# Designing a nanobody against nitrate reductase

The target is nitrate reductase from Halomonadaceae, possibly a single domain of it: MFHDPENRILAWLHADPVRCEALELAERLGLADWCLAAGFVRNLVWDRLHGYAHSTPLNDIDLVYFDPDDDSESRDRDLEGYLNSVSRLPWSVKNQARMHERNGDAPYRSTSDAMTYWVERETAVGVRLDGREACRWCLPSA

The starting nanobody, numbered sequentially along its chain: QVQLVESGGGLVQPGRSLRLSCAASGYTIKGYIMAWYRQAPGKQRELVASILNESIIDYADSVKGRFTISRDNGKNTVYLQMNSLKPEDTAVYYCNVGYTEYWGQGTQVTVSS

All structures and binding outcomes here are computed predictions, not measurements.

## Tyrosine 27 to arginine, serine 55 to leucine, glycine 98 to phenylalanine

What's the verdict on these changes?

Prediction: unfavourable, with far weaker binding. In the baseline, the starting nanobody, Ser55 in CDR2 rests against the target's Arg28 and hydrogen-bonds to it through its backbone. Tyr27 in CDR1 and Gly98 in CDR3 only graze the target. The variant has no reliable pose; perhaps the added bulk does not fit.

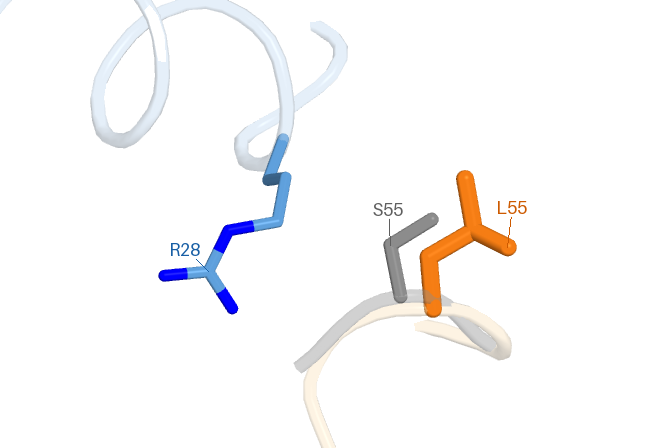
Serine 55 to leucine, overlaid on the baseline pose near Arg28, with the old side chain gray, the new one orange and target residues blue. Here and below, any dashes link polar atoms that lie close in one sampled model; the text counts only contacts that most of the models share.

## Glycine 31 to leucine, isoleucine 33 to threonine, tyrosine 99 to proline

Can this variant out-bind the baseline?

Prediction: no, it falls short. Ile33 in CDR1 and Tyr99 in CDR3 normally make backbone hydrogen bonds to the target's Asp78 and pack against its Tyr82. Now the nanobody docks differently: Leu31 meets the target's Glu24 and Leu129, while Thr33 and Pro99 meet its Ala15. Proline lacks a backbone NH, which may disfavour the original site.

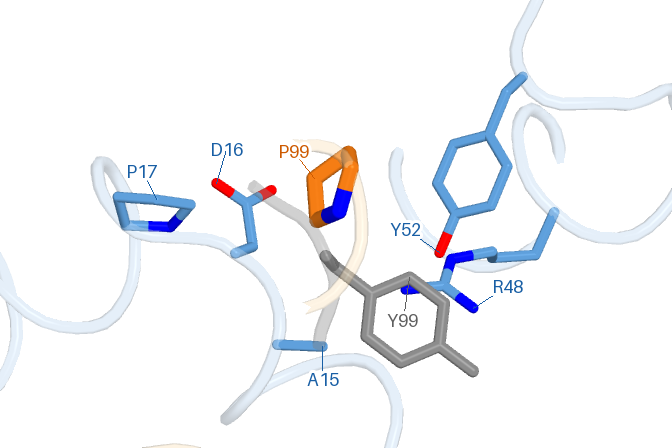
Tyrosine 99 to proline near target Ala15, Pro17 and Tyr52, with the old binder overlaid on the new pose.

## Isoleucine 33 to phenylalanine, tyrosine 99 to phenylalanine, threonine 100 to serine

We need a binder at least as good as the baseline. Does this variant clear that bar?

Prediction: no, it falls far short. No dependable pose emerges. Phe99 lacks the hydroxyl that probably bonds to the target's Ser85, and a ring at 33 may crowd its Tyr82. Thr100 in CDR3 only brushes the target's Asp78.

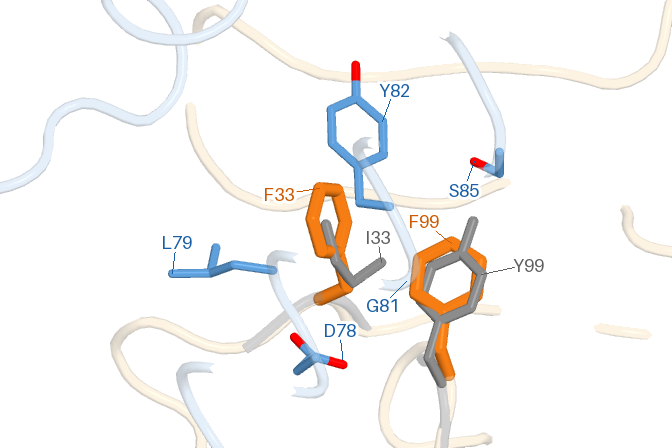
Tyrosine 99 and isoleucine 33 to phenylalanine, near target Asp78, Tyr82 and Ser85.

## Tyrosine 32 to histidine, aspartate 58 to tyrosine, tyrosine 99 to serine

Do these changes sacrifice binding strength?

Prediction: yes, a great deal. Tyr32 in CDR1 hydrogen-bonds to the target's Ser72, Ser74 and Arg75 backbone, while Asp58 in CDR2 skims its Tyr82. The pose becomes uncertain, possibly because histidine cannot reach as far and Ser99 offers little packing surface.

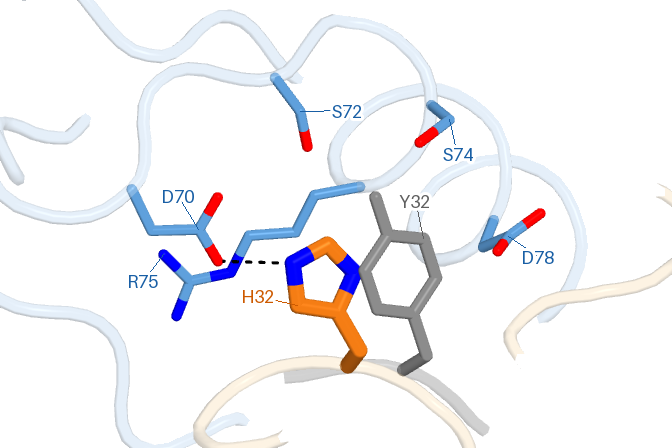
Tyrosine 32 to histidine, near target Ser72, Ser74 and Arg75.

## Tyrosine 27 to arginine, tyrosine 99 to leucine, threonine 100 to aspartate

Would this be a step backward?

Prediction: yes, binding worsens sharply. The variant finds no convincing placement. Leucine cannot supply Tyr99's side-chain hydrogen bonding, and Asp100 may be repelled by the target's Asp78.

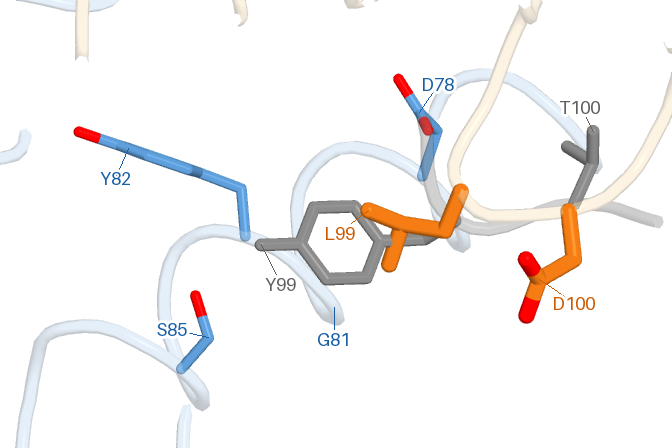
Tyrosine 99 to leucine and threonine 100 to aspartate, near target Asp78, Tyr82 and Ser85.

## Asparagine 53 to serine, serine 55 to asparagine, isoleucine 56 to leucine

How do these CDR2 changes fare?

Prediction: unfavourably, with much weaker binding. Asn53 hydrogen-bonds to the backbone of the target's Arg28 and Leu29, whereas the shorter serine holds no steady contact. Asn55 only grazes Arg28. Leu56 keeps isoleucine's packing on the target's Arg28 and Tyr82 but loses Leu29, and the binder's Leu52 loses the target's Leu79. The whole loop seems to loosen.

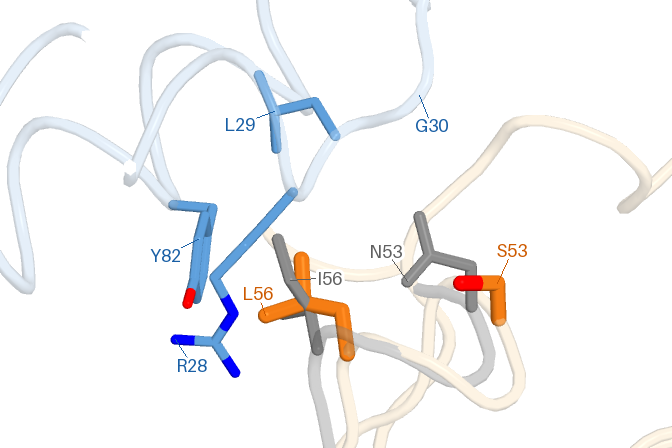
Isoleucine 56 to leucine and asparagine 53 to serine, near target Arg28, Leu29 and Tyr82.

## Glycine 31 to alanine, asparagine 53 to valine, tyrosine 99 to arginine

Can this combination bind better than the baseline?

Prediction: no, it falls well short. Its position is unresolved. Valine's side chain cannot make Asn53's hydrogen bonds, and Arg99 gives up the ring that lies on the target's Tyr82. Even alanine may be cramped where Gly31 approaches the target's Arg75.

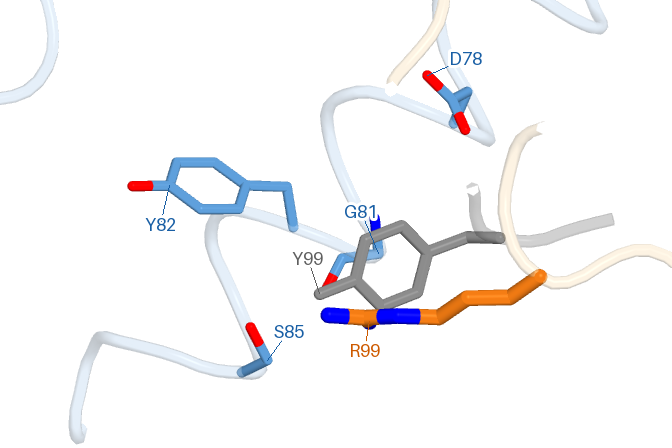
Tyrosine 99 to arginine, overlaid on the baseline pose near target Asp78, Tyr82 and Ser85.

## Lysine 30 to glutamine, isoleucine 33 to tyrosine, asparagine 53 to glycine

Does this variant at least match the baseline?

Prediction: no, it misses by a wide margin. There is no trustworthy pose. Glycine removes Asn53's amide, Tyr33 may be too bulky, and Gln30 in CDR1 drops a positive charge near the target's Asp70.

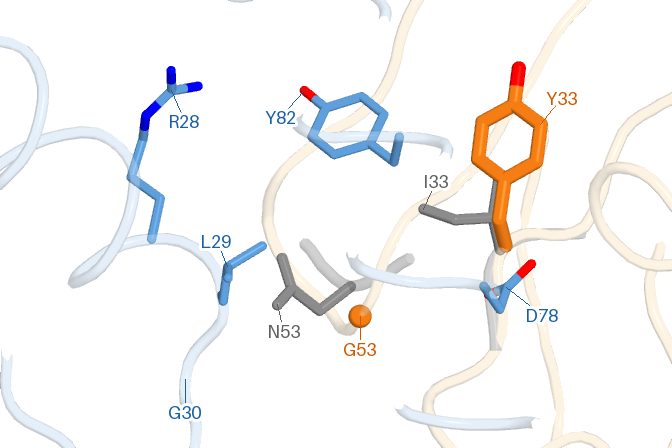
Isoleucine 33 to tyrosine and asparagine 53 to glycine, overlaid on the baseline pose near target Arg28, Leu29 and Tyr82.

## Tyrosine 32 to arginine, serine 55 to glycine, isoleucine 56 to glycine

Is binding strength sacrificed here?

Prediction: yes, heavily. The variant settles nowhere with confidence, leaving Arg32 hard to judge. The glycines strip away packing against the target's Arg28, Leu29 and Tyr82, and probably make CDR2 floppier.

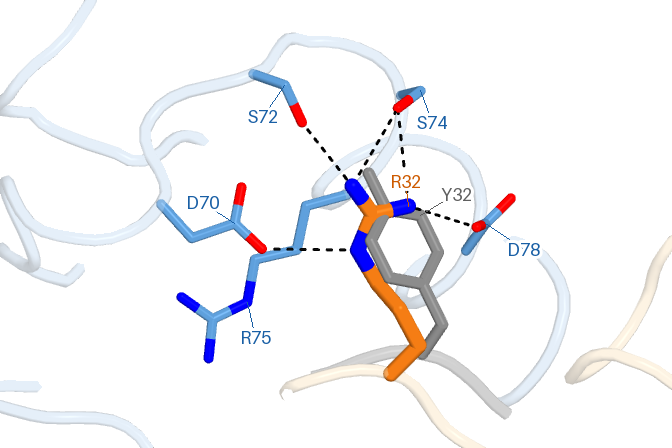
Tyrosine 32 to arginine, near target Asp70, Ser72 and Asp78.

## Tyrosine 27 to glycine, tyrosine 32 to proline, tyrosine 99 to lysine

Would replacing these tyrosines set the binder back?

Prediction: yes, binding is far worse. No credible pose remains. Pro32 cannot reproduce the hydrogen bonds to the target's Ser72 and Ser74, and Lys99 is probably a poor substitute for a packed ring.

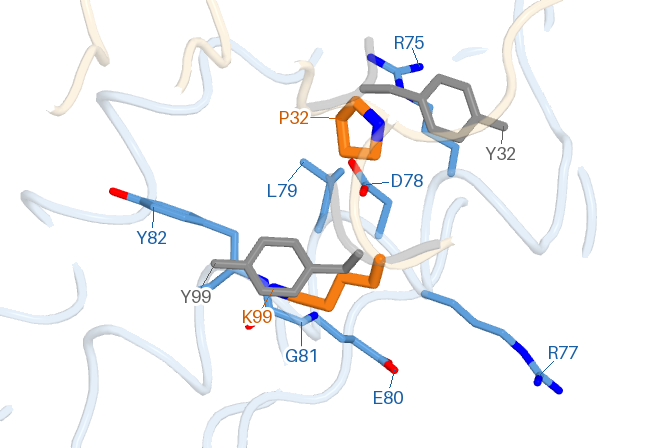
Tyrosine 32 to proline and tyrosine 99 to lysine, overlaid on the baseline pose near target Arg75, Asp78 and Tyr82.

## Tyrosine 27 to asparagine, glycine 31 to leucine, tyrosine 99 to aspartate

What's the verdict on this set?

Prediction: neutral, with binding about unchanged. The pose, however, shifts. Leu31 again meets the target's Glu24 and Leu129, Asp99 forms a salt bridge with its Arg48, and Asn27 has no lasting contact. Both Leu31 variants relocate, so leucine may encourage this other site. The baseline stays.

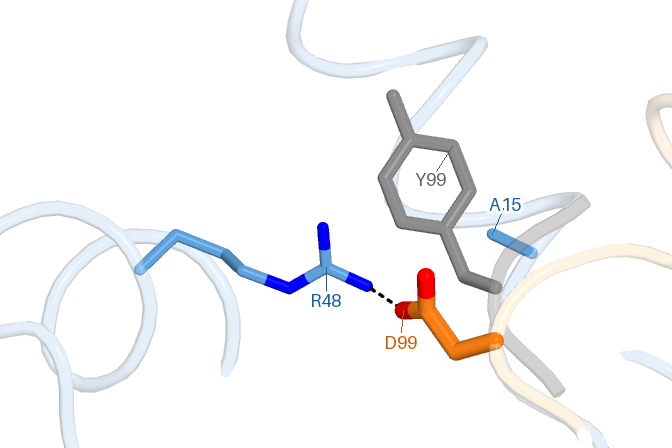
Tyrosine 99 to aspartate near target Ala15 and Arg48, with the old binder overlaid on the new pose.

## Tyrosine 32 to arginine, serine 55 to glycine, isoleucine 56 to threonine

Can this variant outdo the baseline?

Prediction: no, it falls far short. Arg32 forms salt bridges with the target's Asp70 and Asp78, and Thr56 bonds to its Arg28 backbone but loses its Leu29. Gly55 hardly reaches Arg28, and Ile33 and Tyr99 lose their backbone bonds to Asp78. The new charge pairs apparently cannot offset these losses.

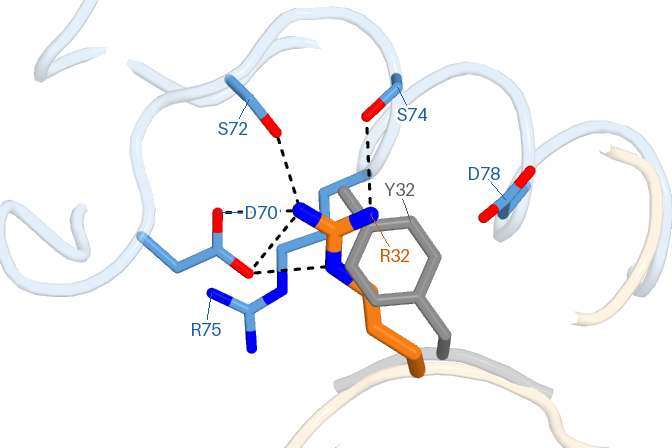
Tyrosine 32 to arginine, near target Asp70, Ser74 and Asp78.

## Tyrosine 32 to arginine, isoleucine 56 to threonine, threonine 100 to proline

We still need to equal the baseline. Does this variant clear that bar?

Prediction: yes, and surpasses it. Arg32 pairs with the target's Asp70 and bonds to its Ser72, while Thr56 again bonds to its Arg28 backbone. Ile33 keeps its hold on the target's Asp78, and Asp58 gains a hydrogen bond to its Tyr82. Tyr99 loses its backbone bond to Asp78 but gains packing on the target's Ser74 and Arg77.

Only Ser55 and Pro100 distinguish this from the previous variant. Proline makes no steady contact here, so it may act by shaping CDR3, while serine may steady CDR2. This becomes the baseline.

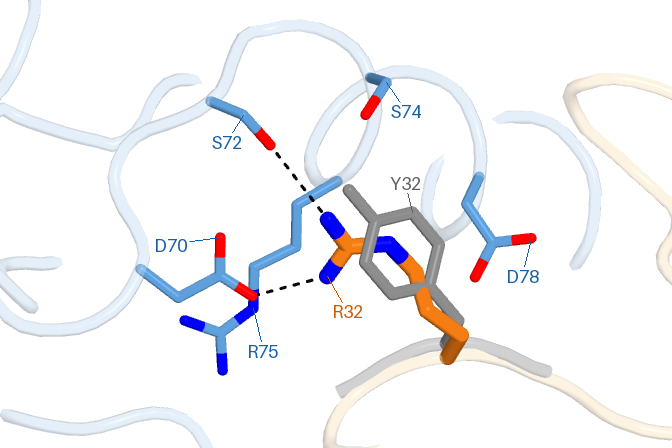
Tyrosine 32 to arginine, near target Asp70, Ser72 and Arg75.

## Arginine 32 to glutamine, asparagine 53 to lysine, tyrosine 99 to asparagine

Do these changes cost binding strength?

Prediction: yes, much is lost. The docking becomes unreliable. Neutral Gln32 cannot form the salt bridge to the target's Asp70, Lys53 brings positive charge near its Arg28, and Asn99 removes the ring against its Arg77 and Asp78. Any of these could matter.

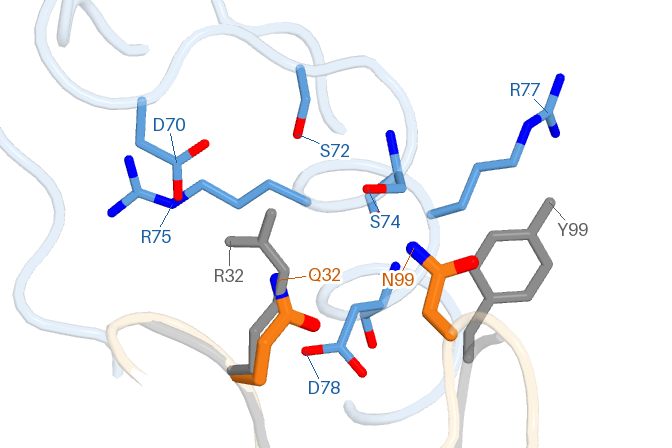
Arginine 32 to glutamine and tyrosine 99 to asparagine, overlaid on the baseline pose near target Asp70, Arg77 and Asp78.

## Leucine 52 to phenylalanine, serine 55 to arginine, threonine 56 to valine

Would these CDR2 changes be a step backward?

Prediction: no, a step forward. Phe52 keeps leucine's partners, the target's Leu29 and Leu79, with a larger nonpolar surface. Where serine now only brushes the target's Arg28, Arg55 packs against it and forms a salt bridge with its Glu27. Val56 trades threonine's hydrogen bond for packing on Arg28 and Leu29, keeping the target's Tyr82. Charge pairing and hydrophobic fit may both contribute, and all three changes enter the baseline.

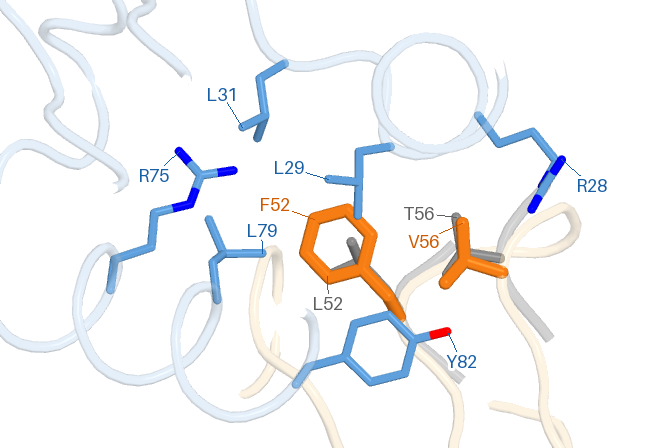
Threonine 56 to valine and leucine 52 to phenylalanine, near target Leu29, Leu79 and Tyr82.

## Lysine 30 to arginine, arginine 32 to proline, proline 100 to glycine

What's the verdict here?

Prediction: unfavourable, with far weaker binding. No firm pose survives. Arg30 preserves the charge, but Pro32 removes the side chain that bonds to the target's Asp70, Ser72 and Ser74. Gly100 may loosen CDR3, where proline now rests on Ser74.

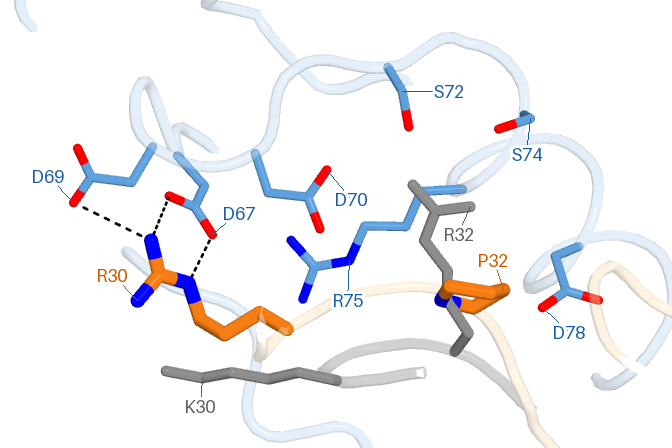
Arginine 32 to proline and lysine 30 to arginine, near target Asp70, Ser72 and Ser74.

## What the target wants

The best design carries Arg32, Phe52, Arg55, Val56 and Pro100, and is predicted to bind far better than the start, with a confident interface: QVQLVESGGGLVQPGRSLRLSCAASGYTIKGRIMAWYRQAPGKQRELVASIFNERVIDYADSVKGRFTISRDNGKNTVYLQMNSLKPEDTAVYYCNVGYPEYWGQGTQVTVSS

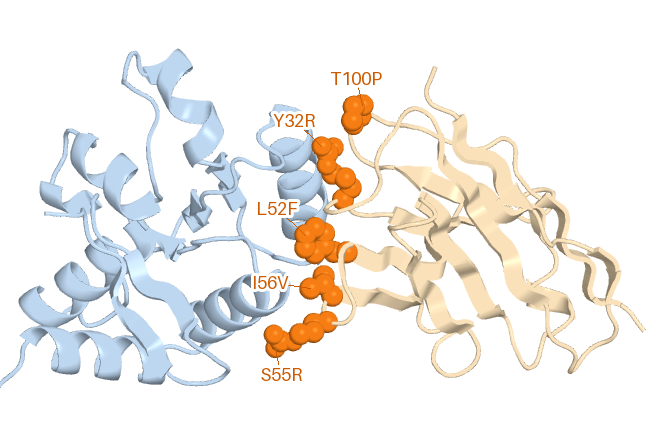
The final complex, with the target pale blue, the binder pale orange and changed side chains as orange spheres.

The predictions favour hydrophobic side chains against the target's helical patch of Leu29, Leu79 and Tyr82, supplied by the binder's Ile33, Phe52 and Val56. Around it, they favour long positive side chains: Arg55 for the target's Glu27, and Arg32 for its Asp70, despite the like charge of its nearby Arg75.

They also favour keeping the binder's hydrogen bonds: Asn53 to the target's Arg28 and Leu29 backbone, Asp58 to Tyr82, and the Gly31 and Ile33 backbones to Arg75 and Asp78. In CDR3, they favour Tyr99's ring beside a rigid Pro100.

Since changes always come in groups, individual lessons remain inferences. The predictions argue against proline at 32, rings at 33, glycine at 55 or 56, and replacing Asn53 or Tyr99.